# Side-chain replacements in a minibinder against a Moorella DUF1638 domain-containing protein

Target sequence: MADLKFICCSVLAGEIKKVLNDLHLKADLSCLTPGLHVDNRKLEQKLVPALEDCCSKNPVLIYGSQCHPEMKTWQRKYNFRQPEEPDCIGILLGQERREQFSREARTFYLTPGWLQHWKEIFEENLGWDKTEAHLNFGRYERILFLDSGISTVDEEKLLEFFDYTGVPIEIRPVGLNHITNLIQKLIQYK

Starting binder sequence: RELEYRSRGKFLMIEVEDPEDGPVEIAARKFRRDGRLVVQLMYRGRRVEVEARDEDEAVRLIAEAI

Folding the sequences together gives this model.
Amino acid sequence: MADLKFICCSVLAGEIKKVLNDLHLKADLSCLTPGLHVDNRKLEQKLVPALEDCCSKNPVLIYGSQCHPEMKTWQRKYNFRQPEEPDCIGILLGQERREQFSREARTFYLTPGWLQHWKEIFEENLGWDKTEAHLNFGRYERILFLDSGISTVDEEKLLEFFDYTGVPIEIRPVGLNHITNLIQKLIQYK
Amino acid sequence: RELEYRSRGKFLMIEVEDPEDGPVEIAARKFRRDGRLVVQLMYRGRRVEVEARDEDEAVRLIAEAI
């Protein structure tokens, strides 16, 4: 019996679990610490051992193709399947919608998983206080919360993040159609 | 058209019917300045700021601006 093996950022874990359940797929899902995209060294330190542990299973890696400069080198070495989308937001939205939103305004994207983990990512791992958050987020004109529908929007936590960053927020329903189609293609792709 | 909203401390949560995505919510910041209510938000790349006597008037002005 061949078991599907997935490796993903825990930011998208809820969406991926929902898709796997809806497709009735039995899969082993390894979720890595959220926010690794902001630190290439930390991402490598977590991802490479995970790939070494399961590369013989030809895993599906749900990370953007540009999440790390060594991603192509690792693909040749560890033999995994991955999306063509450059980042995790493109994986959720599709690249066309991501580019449309980004042309509209300089956007920081937020998913339910990001929202659940923002204190861990920014306060704990990066050590940013509110002043540092205001400085670092000052380049963004908006935060776009991508409501995938996997859970009720945590409005209190969202408003805490607004206060922390000083950046105004739009909440948009996005659904799961793109990531569902993407996962179906990756499973079939050999 | 009149927008639905709810007050949440330093914020207004405003519902907007978006031509592409249907119902969208905006978290707007509110504060008092010289006795007037100021509400600030971003929608579809446009910054909106209004001054009003109260939240009902502010949201009506926002509806006109967006």

The site centered on a target strand. In the 66-residue starting binder, E25 and A27 of strand 3 formed backbone hydrogen bonds with target I171 and I169. Binder R8, F11 and M13 lay against a target helix bearing E155, L159 and F162, while binder D18 and D21 paired with target R172. All complexes were modeled, so both structures and binding outcomes were predictions rather than measurements.

Each variant was built on, and compared with, the best binder so far, called the working design.

## Charged contacts and the hydrophobic patch

R47I, in strand 5, gave a large predicted loss. The arginine had formed a salt bridge with target E141, which isoleucine could not supply. The variant could not be placed reliably on the target, so the importance of that charge pair remained an inference.

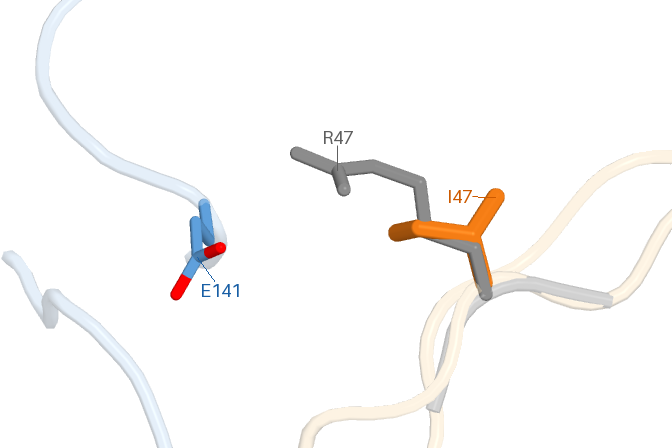
R47I laid onto the earlier pose near target E141, with the old side chain gray, the new one orange and the target blue. These views use one predicted model apiece and draw its polar contacts as dashes; the description keeps to bonds found in a majority of the models.

R8N+D18Q+E25H was a much poorer predicted binder, with no dependable pose. Binder R8 and D18 had formed salt bridges with target E155 and R172. Losing them may have outweighed any relief of repulsion between binder E25 and target E155, although the effects were not separated.

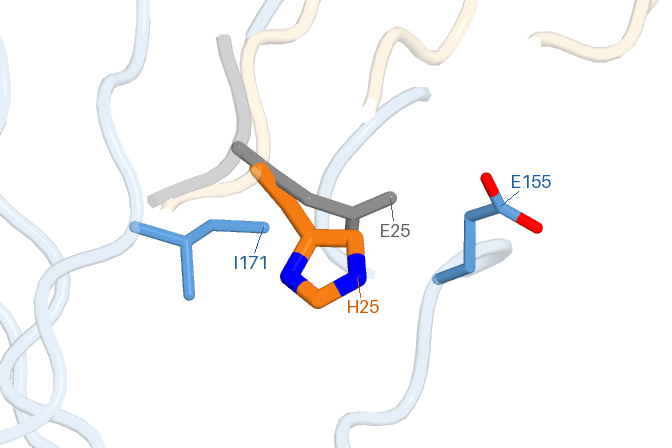
E25H with target E155 and I171.

F11V+R29K+M42W was far inferior by the score. Binder F11 had rested on target L159 and F162, R29 on F162, and M42 on E141 and P168. No clear binding mode emerged. Valine may have covered too little of the hydrophobic patch, or tryptophan may have crowded the target loops.

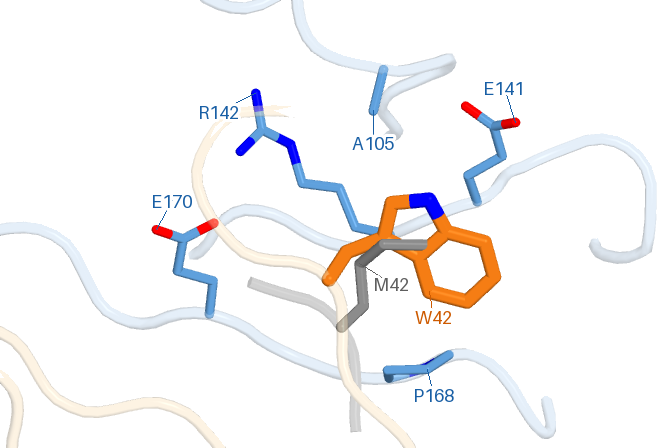
M42W with target E141, R142, P168 and E170.

D18L+A28L+R44H was expected to hurt considerably. It removed the salt bridges from binder D18 to target R172 and from binder R44 to target E104, and enlarged A28, which had only grazed target F162. Without a reliable complex, the loss could not be traced to any one replacement.

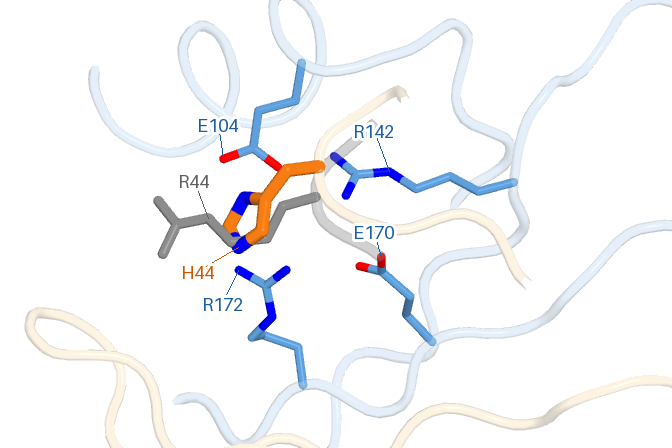
R44H with target E104, R142, E170 and R172.

## The paired strand and its flanks

A27L left predicted binding about unchanged. In strand 3, alanine had contacted target F162 and hydrogen-bonded to the I169 backbone, whereas leucine lay against L159. Binder D21 and V24 gained contact with target P173, but D18 lost its salt bridge to R172. These and other shifts may have offset each other, and A27 was retained.

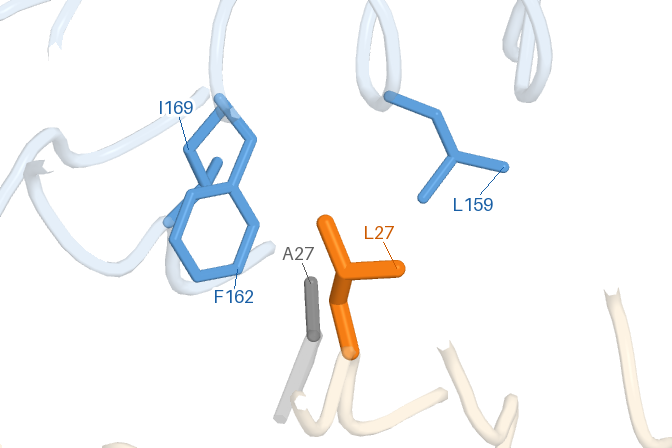
A27L with target L159, F162 and I169.

M13Y+R44D+R47P produced a predicted loss. The binder adopted a different pose, in which these positions left target E155, L159, E104 and E141. Instead, Y13 hydrogen-bonded to target E132, D44 paired with target R139, and P47 met target H37. The new contacts apparently did not compensate for the old.

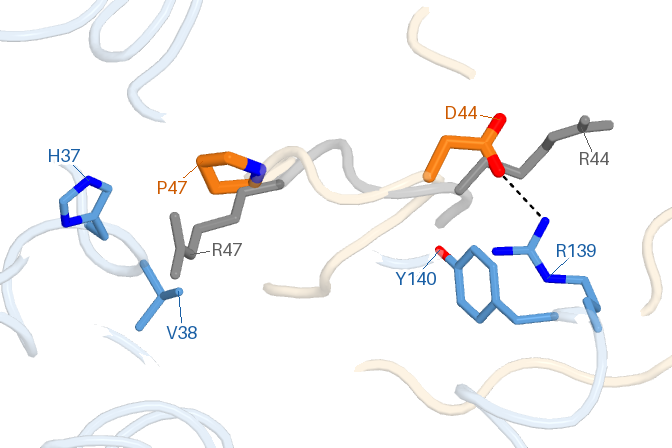
R44D and R47P near target H37, V38, R139 and Y140, with the old binder laid onto the new pose.

R29H was roughly level by the score and was not adopted. Histidine in strand 3 leaned on target F162 as arginine had, suggesting that this contact did not need a long, charged side chain.

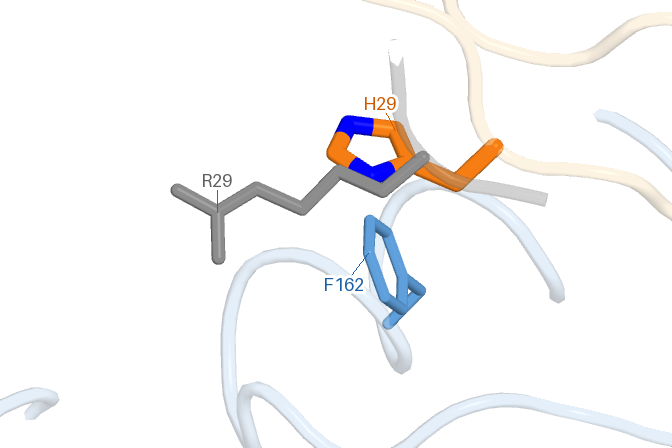
R29H with target F162.

R6N+D18T+A27P made a far poorer predicted binder. The salt bridges from binder positions 6 and 18 to target E155 and R172 disappeared. Proline touched target F162, I169 and I171 but, lacking an amide hydrogen, did not preserve alanine's backbone bond to I169. The pose shifted, and binder R8 lost its hold on the target helix. Any of these changes could have contributed.

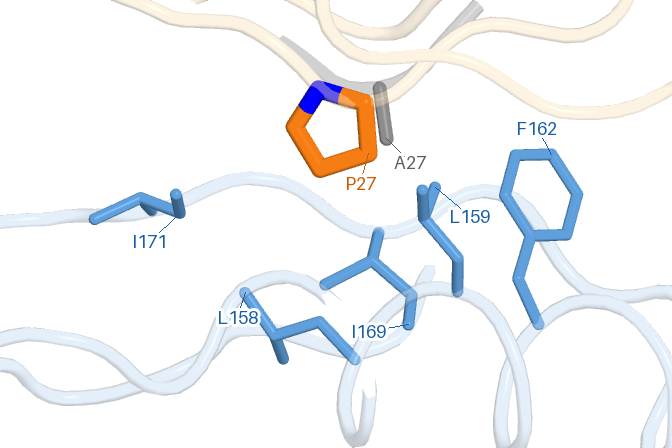
A27P with target L159, F162, I169 and I171.

## The binder loop near target E104 and A105

G45L was expected to hurt greatly. This loop glycine had lightly brushed target E104, A105, R142 and E170, and the leucine variant found no convincing pose. There may have been too little room for a side chain, or the loop may have needed glycine's backbone freedom.

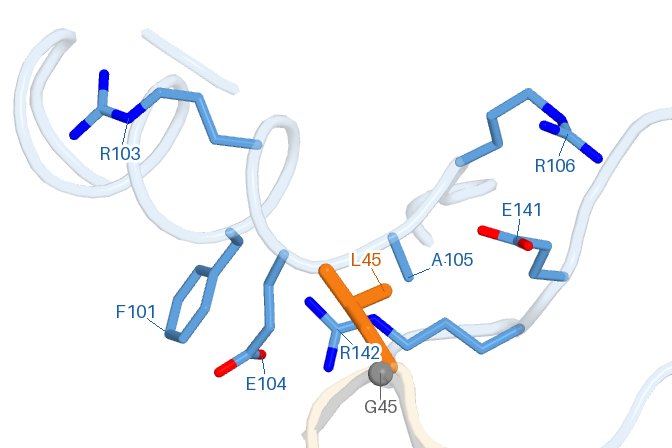
G45L laid onto the earlier pose near target E104, A105, E141 and R142.

A large predicted loss followed R8M+E20K+G45N. Binder R8 had paired with target E155, and E20 had hydrogen-bonded to target Q100. The variant's placement was uncertain, and the altered charges could not be disentangled from the removal of the loop glycine.

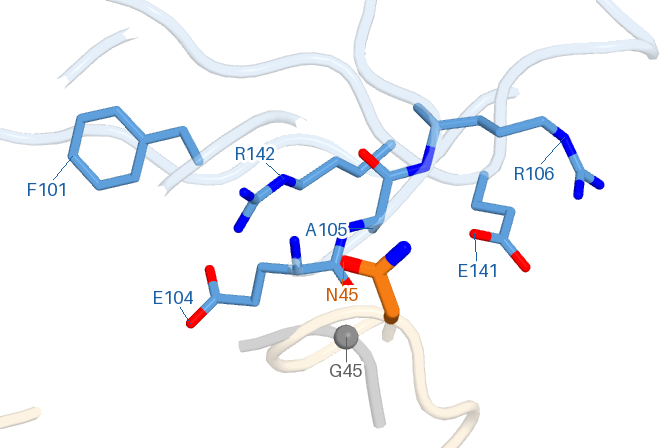
G45N laid onto the earlier pose near target E104, A105, E141 and R142.

G45I was markedly inferior by the score and also lacked a trustworthy pose. Isoleucine, branched close to the backbone, put bulk where glycine had just reached the target. All the variants at this position were consistent with a need for glycine's small size or flexibility.

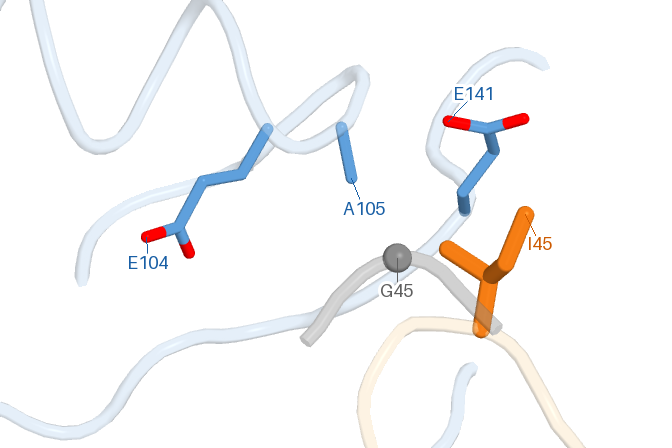
G45I with target E104, A105 and E141.

## Around target E155 and E170

R6G, in strand 1, yielded a predicted gain and became the working design. The salt bridge to target E155 vanished, glycine made no lasting contact, and binder R8 stopped packing against E155. These losses did not explain the improvement.

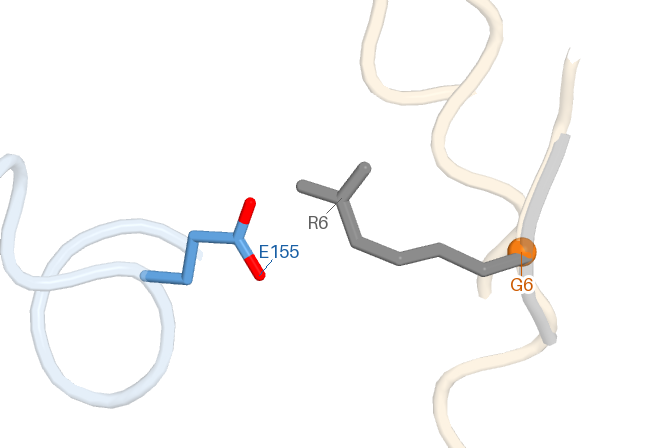
R6G with target E155.

D21M+I26E+A27T, all in strand 3, was a much poorer predicted binder. D21 had bridged to target R97 and R172, I26 had skimmed I169 and E170, and A27 had paired with the I169 backbone. No reliable complex was obtained, perhaps because the salt bridges were removed or the pairing strand was disturbed.

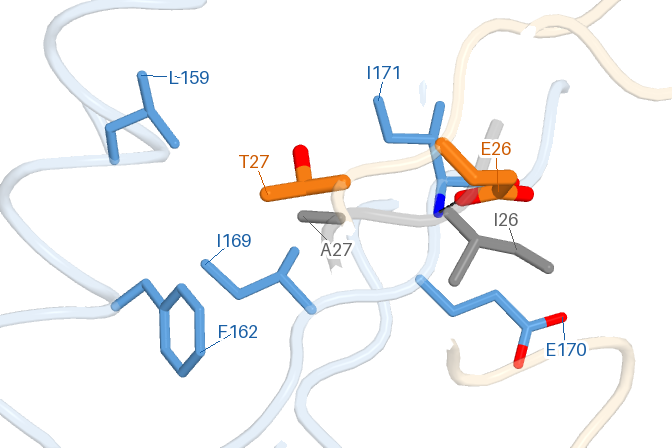
A27T and I26E with target F162, I169, E170 and I171.

G6R+M42H+R60E was superior by the score, and all three replacements entered the working design. Restoring R6 recovered its salt bridge with target E155 and the packing of binder R8 there. In strand 4, methionine had contacted target E141 and P168. Histidine kept P168, met R142 and hydrogen-bonded to E170, although binder R44 lost its salt bridge to target E104. Position 60, in the binder helix, made no persistent target contact before or after. A compact polar ring plausibly suited these charged surroundings, but no variant isolated M42H.

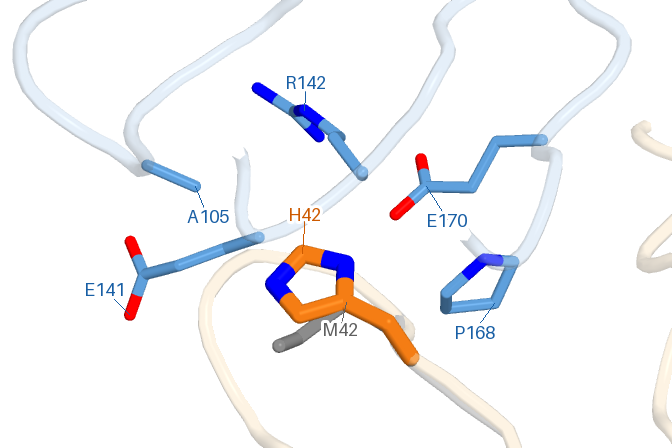
M42H with target E141, R142, P168 and E170.

H42Y caused a large predicted loss. Tyrosine spread across target A105, E141, R142 and P168 but lacked histidine's hydrogen bond to E170. That bond, or the fit of the smaller ring, appeared to matter more than broader contact.

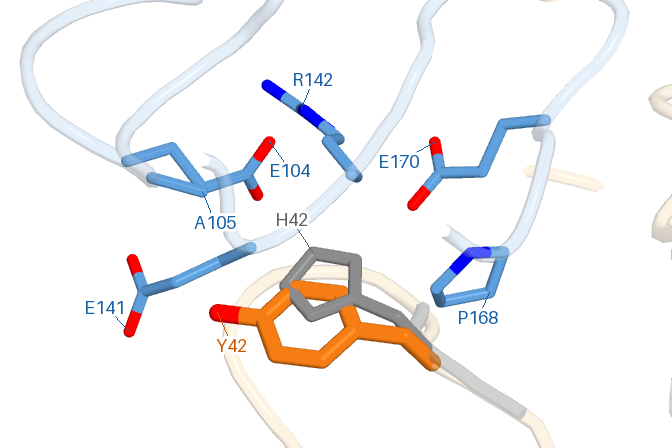
H42Y with target A105, E141, R142, P168 and E170.

R6F was expected to hurt substantially. Phenylalanine gave up the salt bridge and scarcely reached target E155, and binder M13 also lost contact there. Because glycine had improved the prediction without that bridge, its loss was an insufficient explanation. A bulky nonpolar ring may have been unsuitable beside the acidic helix.

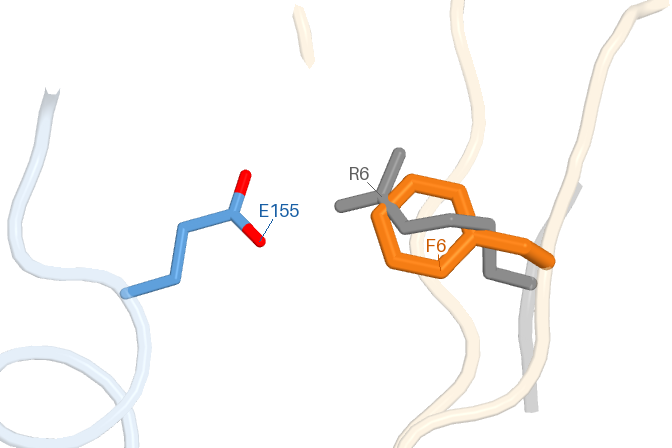
R6F with target E155.

## The rim near target P173

P23Y brought no clear predicted gain or loss and was not kept. Both residues made only glancing contact with target P173, suggesting that this strand 3 position contributed little to the interface.

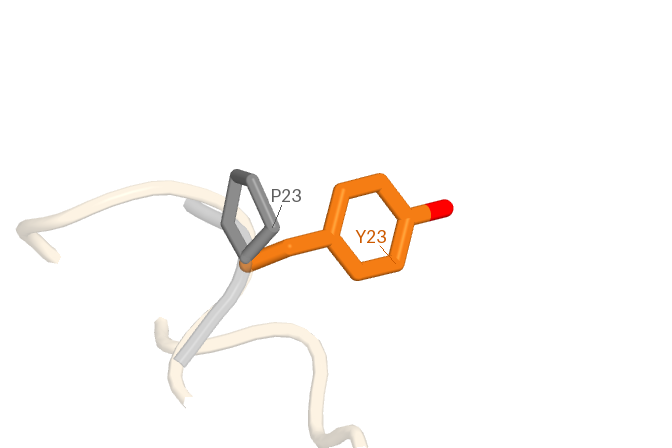
P23Y, with no target residue close enough to be drawn.

## The interface as a whole

The best design differed from the start by M42H+R60E, position 6 having returned to arginine. It was a far better predicted binder than the starting design.

Final binder sequence: RELEYRSRGKFLMIEVEDPEDGPVEIAARKFRRDGRLVVQLHYRGRRVEVEARDEDEAVELIAEAI

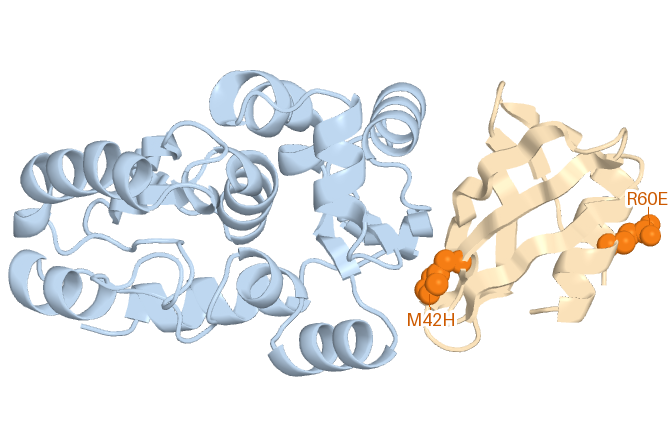
The final complex, with the target pale blue, the binder pale orange and side chains that differ from the start as orange spheres.

The predictions favored a binder whose strand 3 paired with target I171 and I169 through positions 25 and 27, with hydrophobic F11 and M13 covering the target helix around L159. They favored complementary charges around this core: acidic D18 and D21 toward target R172 and R97, and basic R8, K10 and R47 near target E155, D163 and E141. Of these side chains, only R47 was replaced alone, and its starting salt bridge was absent from the final interface, so the individual roles remained tentative.

The clearest predicted preferences were for glycine at binder position 45 and for histidine over tyrosine at 42, within hydrogen-bonding reach of target E170. Position 6 accepted glycine or arginine, and Y23, L27 and H29 were tolerated. The models disfavored bulky residues at 45, large aromatics at 6 and 42, isoleucine at 47, and combinations that removed salt bridges to target R172 or put proline at 27.